# Fitting a minibinder to the helical face of a bacterial ABM domain

A surface that mixes exposed hydrocarbon with charged side chains poses an awkward problem: a binder has to cover the greasy parts without stripping water from polar groups that it cannot pair. This site, on a bacterial ABM domain-containing protein, was such a surface, with leucines and phenylalanines lying among glutamates and arginines. All structures and binding effects described here were computed, and none was measured.

Target sequence: MDQPFTLVGTAHPKPERAEELRQLLLSFVEPTRQEPGCLEYHFHEDRDSSGVFVFYEAWRSEKDLDAHLALPHLRGFWERRMDYLERDLEIRYLTMLSPYEEHEEHEGPREV

Starting minibinder, 89 residues: GEEERRRRQMRKRARLLELYEQVEEALGRFEARLDPGDRGAVRLAAFAQDVLEAAAVTLERIAEGDAQDWVIDYLIWLSELVLSKLRRQ

The predicted pose of the binder on its target:
Amino acid sequence: MDQPFTLVGTAHPKPERAEELRQLLLSFVEPTRQEPGCLEYHFHEDRDSSGVFVFYEAWRSEKDLDAHLALPHLRGFWERRMDYLERDLEIRYLTMLSPYEEHEEHEGPREV
Amino acid sequence: GEEERRRRQMRKRARLLELYEQVEEALGRFEARLDPGDRGAVRLAAFAQDVLEAAAVTLERIAEGDAQDWVIDYLIWLSELVLSKLRRQ
Repeated sequence: MDQPFTLVGTAHPKPERAEELRQLLLSFVEPTRQEPGCLEYHFHEDRDSSGVFVFYEAWRSEKDLDAHLALPHLRGFWERRMDYLERDLEIRYLTMLSPYEEHEEHEGPREV
Repeated sequence: GEEERRRRQMRKRARLLELYEQVEEALGRFEARLDPGDRGAVRLAAFAQDVLEAAAVTLERIAEGDAQDWVIDYLIWLSELVLSKLRRQ
């Protein structure tokens, strides 16, 4: 099996749009995690830079990421992202060198 | 034009507000019977709360004339989705 297609994306919102963007991007998390090609989808605020948001994503393949980006709300966000951002998204595409082990269903705590 | 866009957004605002109130009511009923040990139910409640918060911000943006059409469409869709899940439980 090929290694996941992974990326880290950083968003710098306009200060006056930051709370709106936080809530909007939080609302993306659950529906994205339900996509069959989504392996990991985690939304963060930078600990050292308040108001800077960071996504870590792992996809089964680049084609699965392409399918995600084709969803209407992702196209809408992509087309209008600069209405929210003071500078464009910084996306770093990664090559996973270590083995990927998928999470198993457990009775104990897991990520949301 | 701008006037057509504004009228469209006002119709969508009415729908989103209606959904907001229905999700809020459904979530309240769902939480009243929520088993904290049911991880799936806890996750659904958290998701519903996220949708309510995003919808509330968007309703405010529509009133201010600052909302994007795609955001309104998305949150209507998402609110319908979460409402369906809450009522199935």

The binder's second helix ran along the target from E20 to P31, with a salt bridge at each end. Its third helix laid W70 and Y74 against target L24, F28 and H73, and the connecting loop reached target R80, D83 and Y84. Each mutant was built on the baseline, the best design up to that point, and compared with it. All mutations were in the binder.

## 1. Q68R

The Q68R mutant ranked far worse than the starting design. In the binder's loop, Q68 had rested on target R80 and Y84 and hydrogen-bonded to target D83. Placing a positive charge beside that target arginine may have been costly, but the mutant could not be positioned reliably enough to tell.

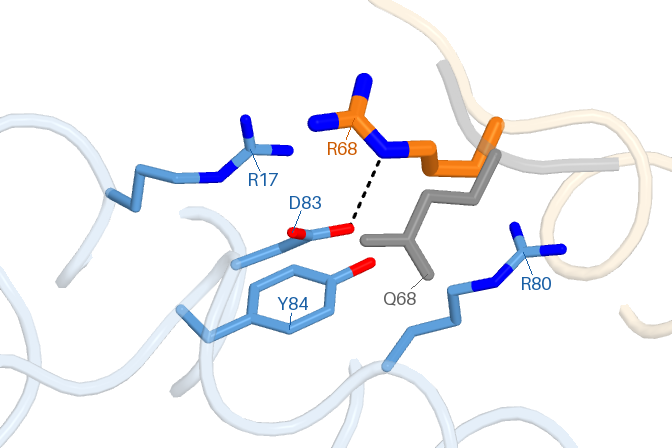
Q68R near target R17, R80, D83 and Y84, with the old side chain gray, the new one orange and target residues blue. Only one of the repeated predictions is pictured each time, with dashes for its possible hydrogen bonds; only those that persist from model to model count as bonds in the text.

## 2. E53A

E53A was computed to be favorable and was carried forward. Both glutamate and alanine at this helix 2 position only grazed target Q23, so the contacts did not explain the gain. Removing a negative charge near an acidic stretch of the target may have helped, as may alanine's preference for helices.

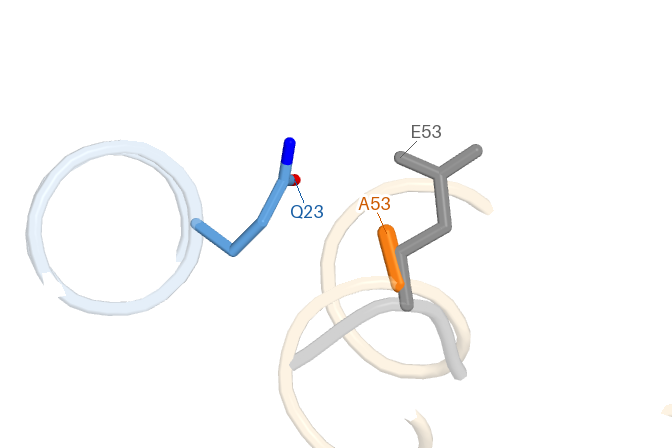
E53A beside target Q23.

## 3. R43Y

R43Y was expected to reduce affinity sharply. From helix 2, R43 had formed a salt bridge with target E30. The tyrosine lay instead against G108 and P109 in the target's tail, while binder L44 picked up target V112. These contacts were apparently a poor exchange for the charge pair.

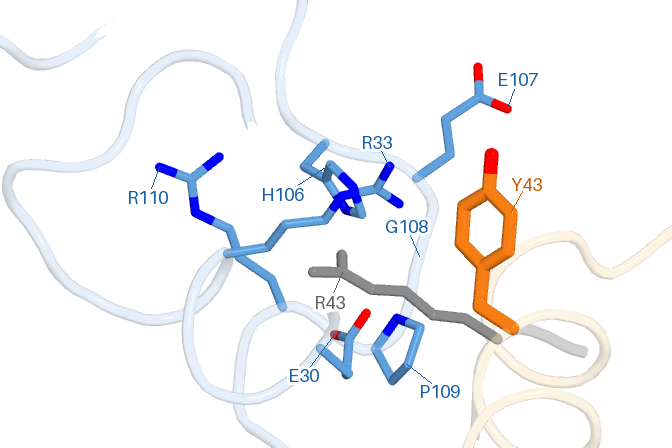
R43Y with target E30, R33 and H106 through R110.

## 4. L78V

With L78V, the design was expected to be a much stronger binder, and it became the baseline. On helix 3, L78 had pressed against target S27, whereas the shorter valine only brushed target S27 and P31. New packing appeared around it: binder D50 on target L26, binder Y74 on target S27, and binder W77 on target P31. The leucine had probably been propping the surfaces apart, so that trimming it let its neighbors settle.

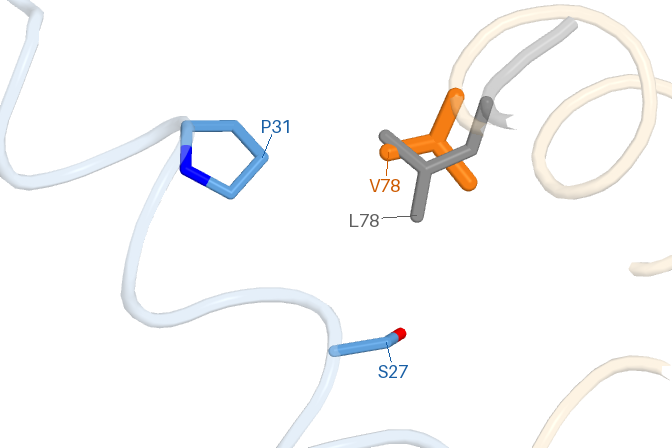
L78V beside target S27 and P31.

## 5. R61W

R61W ranked worse than the baseline, which now carried E53A/L78V. Near the end of helix 2, R61 had packed against target E20 and formed a salt bridge with it, despite the nearby positive charge of target R17. Tryptophan found no lasting partner, and binder D50 came away from target L26. Contacts gained by binder L44 and V57 seemingly could not cover these losses.

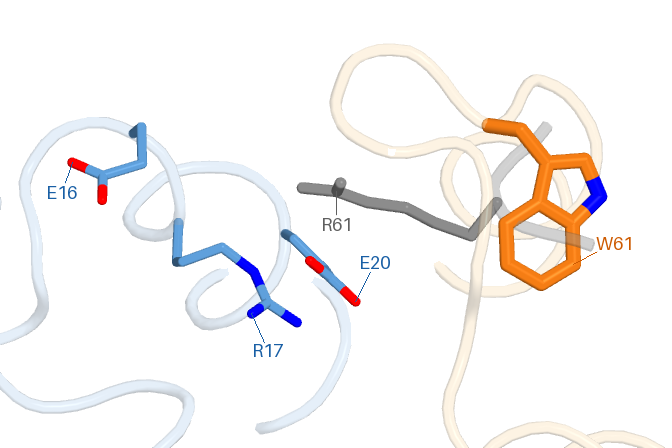
R61W with target E16, R17 and E20.

## 6. V71F/L75S

The double mutation V71F/L75S was computed to be strongly unfavorable. On helix 3, F71 kept the valine's contact with target L24 and added target E20, while S75 gave up the leucine's light touch on target S27. Binder W70 shifted off target F28 and H73 and onto target Y84, and binder D66 gained a salt bridge with target R17. The bulky phenylalanine may have disturbed the neighboring aromatic packing, though this mutant alone could not separate the two mutations.

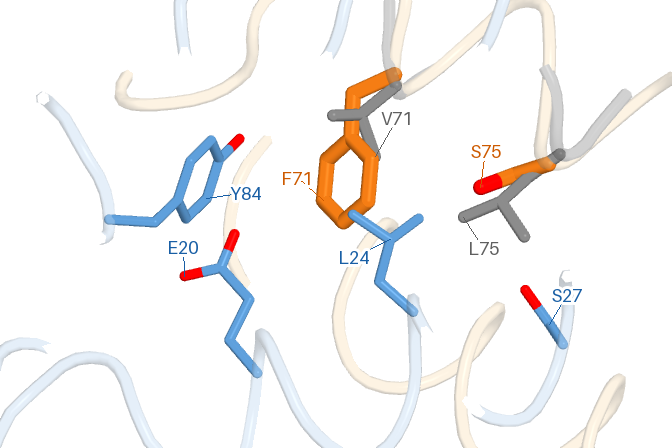
V71F/L75S with target E20, L24, S27 and Y84.

## 7. F47H/V57R

F47H/V57R left the ranking essentially unchanged and was not kept. Both helix 2 positions held on to their partners, H47 lying on target E30 and P31, and R57 on target E20. Binder R61 also gained packing against target R17. Histidine plausibly supplied a flat face much as phenylalanine had, although opposing effects of the two mutations could have canceled.

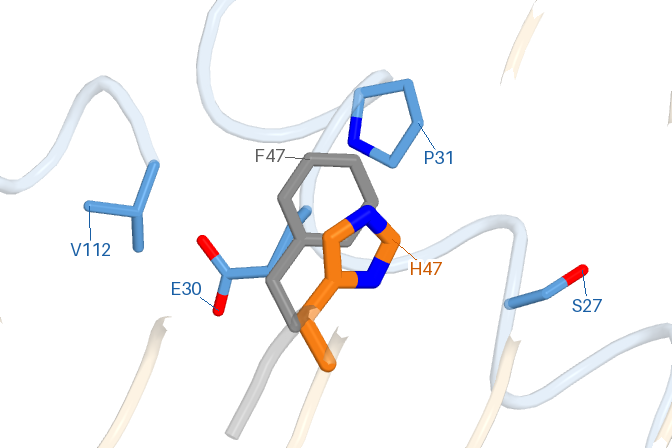
F47H with target S27, E30, P31 and V112.

## 8. D50N

D50N was computed to be about neutral, so the aspartate stayed. Acid and amide both rested on target L26 from the middle of helix 2. Because they are nearly the same shape, the result suggested that the charge mattered little here.

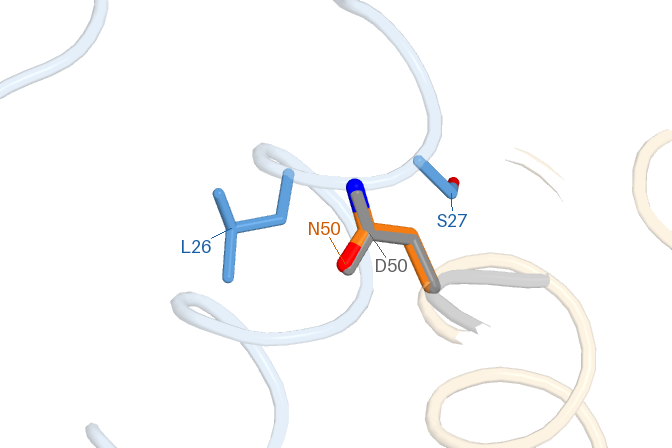
D50N beside target L26 and S27.

## 9. R61E

The charge reversal R61E was expected to give a much weaker binder. The arginine's packing and salt bridge with target E20 disappeared, and the glutamate made no stable contact in return, although binder W70 gained target Y84. Tryptophan had only removed an attraction, while glutamate probably added repulsion from target E20, which would account for the larger penalty.

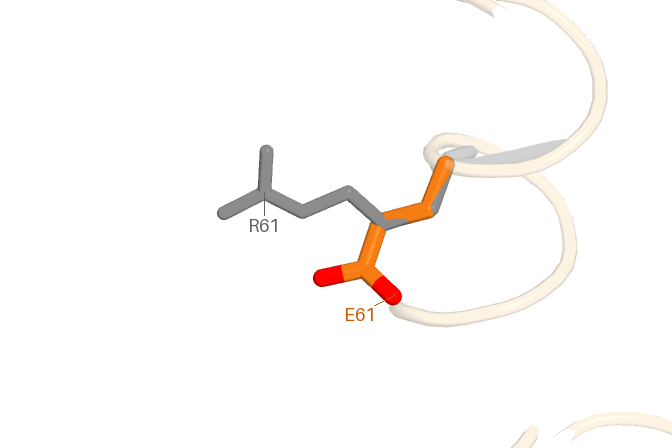
R61E, with the old binder laid onto the new pose and no target residue near enough to draw.

## 10. L75S

On its own, L75S ranked worse. L75 had only skimmed target S27, but with serine that touch was gone and binder V71 also lost target L24, while binder L81 reached target P31. The leucine may have served to stabilize or position helix 3, a job for which a small polar residue is poorly suited. The steeper fall of V71F/L75S implied that F71 had added a cost in that pair.

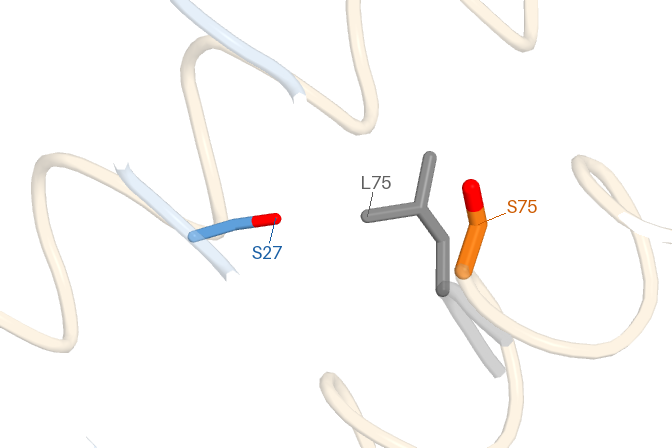
L75S beside target S27.

## 11. Q68R

Repeated on the E53A/L78V baseline, Q68R was expected to reduce affinity. This time the model could be interpreted: the arginine formed a salt bridge with target D83, but sat close to target R17 and R80 and lacked the glutamine's packing on target R80 and Y84. Binder W70 also traded target F28 for Y84. A neutral amide seemed the better way to reach an aspartate with positively charged neighbors.

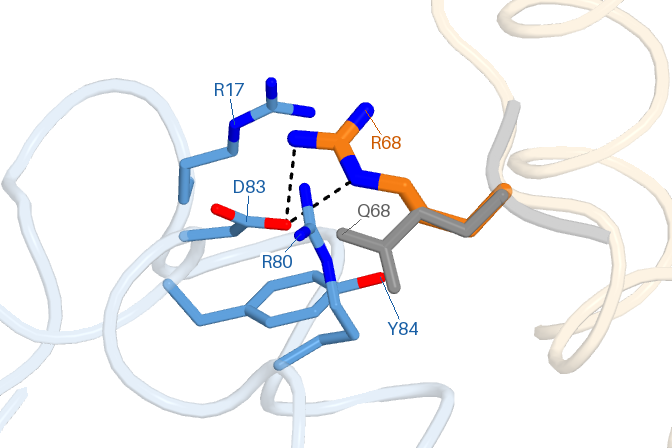
Q68R among target R17, R80, D83 and Y84.

## 12. A53L/R61L

A53L/R61L was computed to be unfavorable. By now binder A53 packed against target Q23, yet the larger leucine made only glancing contact there. L61 still lay on target E20 but could not form the salt bridge, and binder D50 lost target L26. The missing charge pair fitted the other results at position 61, although A53L may have shared the blame.

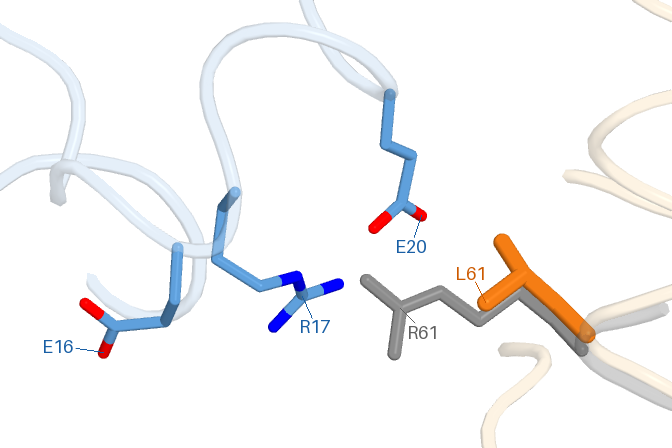
R61L with target E16, R17 and E20.

## 13. A54N

A54N ranked far below the baseline. A54 had sat against target Q23 in the middle of helix 2, whereas the asparagine only grazed target S27. Packing was lost along the helix, between binder D50 and target L26 and between binder V57 and R61 and target E20. The likely reading was that a larger, polar side chain did not fit where the helices approached closely, and so displaced the binder.

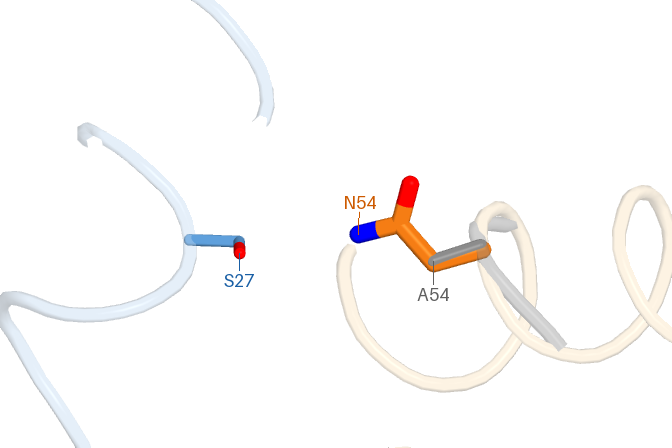
A54N near target S27, with the old binder laid onto the new pose.

## 14. A46R/V57I

A46R/V57I was expected to enhance affinity, and both helix 2 mutations joined the baseline. Where V57 had touched only target E20, isoleucine spread across target E19, E20 and Q23. A46 had had no regular partner, and the arginine just reached target L26, while binder R43 gained packing on target E30. Either mutation, or both, could have supplied the improvement.

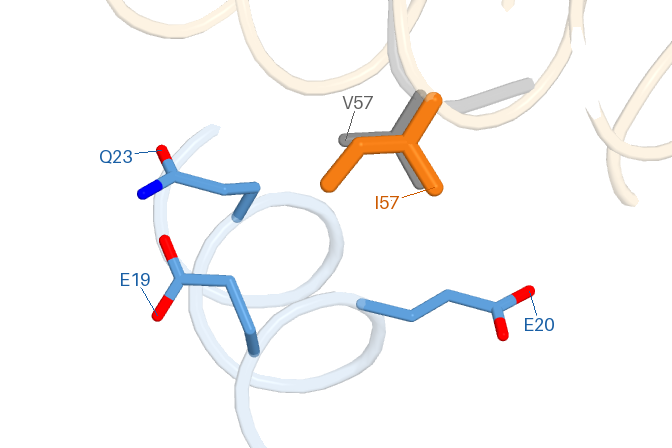
V57I with target E19, E20 and Q23.

## 15. I57H

I57H ranked about level with the new baseline, and isoleucine was retained. Histidine kept only target E20 of the three partners, and binder V71 lost target L24. Since this cost so little, the isoleucine's broader contact could not safely be credited with the preceding gain.

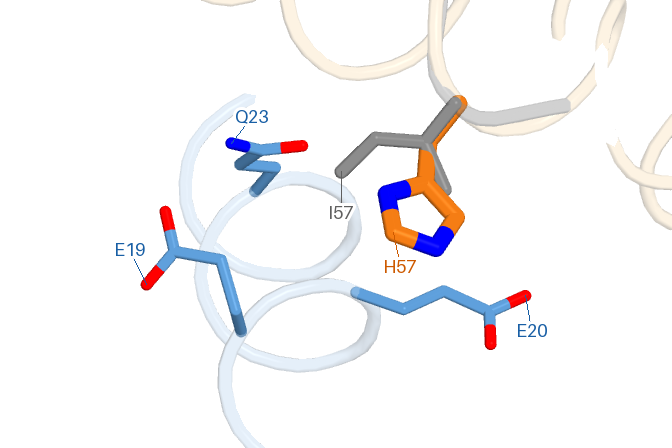
I57H with target E19, E20 and Q23.

## 16. W70F

W70F was expected to leave affinity much the same and was not adopted. Like the tryptophan, the phenylalanine on helix 3 lay against target H73, G76 and F77, but it exchanged target L24 and F28 for R80 and Y84. Binder Q68 also gained a hydrogen bond to target R80. The patch appeared broad enough to seat an aromatic ring in two comparable ways.

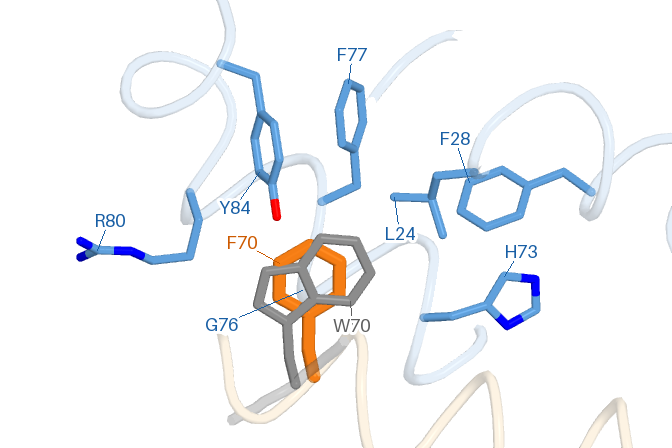
W70F among target L24, F28, H73, G76, F77, R80 and Y84.

## 17. A54K/Y74F

The A54K/Y74F mutant was expected to be a far weaker binder, and it had no trustworthy placement on the target. Binder Y74 had packed against target L24, S27, F28 and H73, with hydrogen bonds to target S27 and to the backbone of S27 and F28. Phenylalanine lacks the hydroxyl for those bonds, while lysine put a long, charged chain where A54 had met target Q23. Either could have been damaging, and their effects were not separated.

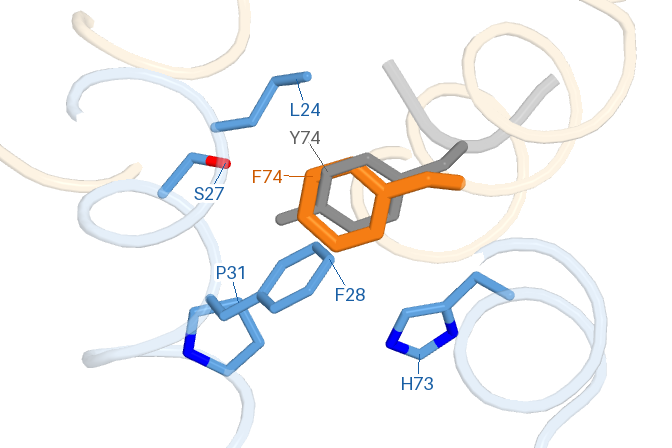
Y74F with target L24, S27, F28, P31 and H73.

## 18. F47I

F47I was computed to be highly unfavorable. The phenylalanine had covered target E30 and P31, but isoleucine held only the glutamate. Aromatic rings stack well on proline, and histidine had preserved that contact earlier, so this position seemed to need a flat ring more than hydrophobicity alone.

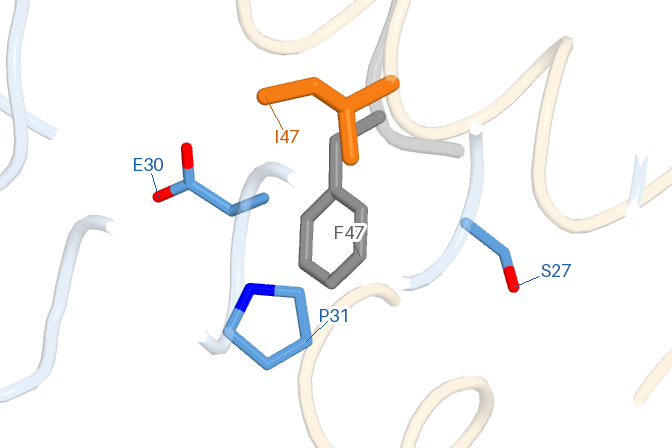
F47I with target S27, E30 and P31.

## What the target wants from a binder

The best design carried A46R/E53A/V57I/L78V and ranked far better than the start, with a confidently predicted interface.

Final sequence: GEEERRRRQMRKRARLLELYEQVEEALGRFEARLDPGDRGAVRLARFAQDVLAAAAITLERIAEGDAQDWVIDYLIWVSELVLSKLRRQ

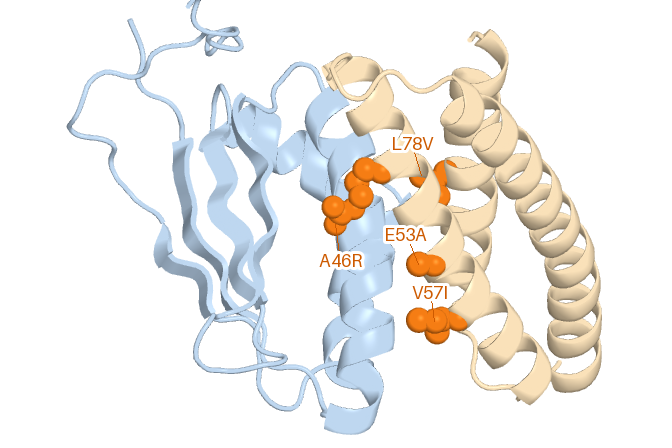
The final complex, with the target pale blue, the binder pale orange and side chains that differ from the start as orange spheres.

Along binder helix 2, the predictions favored arginines at 43 and 61 to pair with target E30 and E20, a flat ring at 47 over target P31, and alanines at 53 and 54 against target Q23. R46 and I57 were favored as a pair, although position 57 tolerated other side chains, and position 50 accepted either acid or amide.

In the binder's loop and helix 3, they favored neutral glutamine at 68, an aromatic ring at 70, leucine at 75 and the compact valine at 78. Binder V71 and the hydrogen-bonding Y74 looked worth keeping, though neither was changed alone.

The changes to avoid, by these predictions, were removing either flanking salt bridge, bringing a positive charge between target R17 and R80, and adding bulk where the helices lay closest, around target Q23 and S27.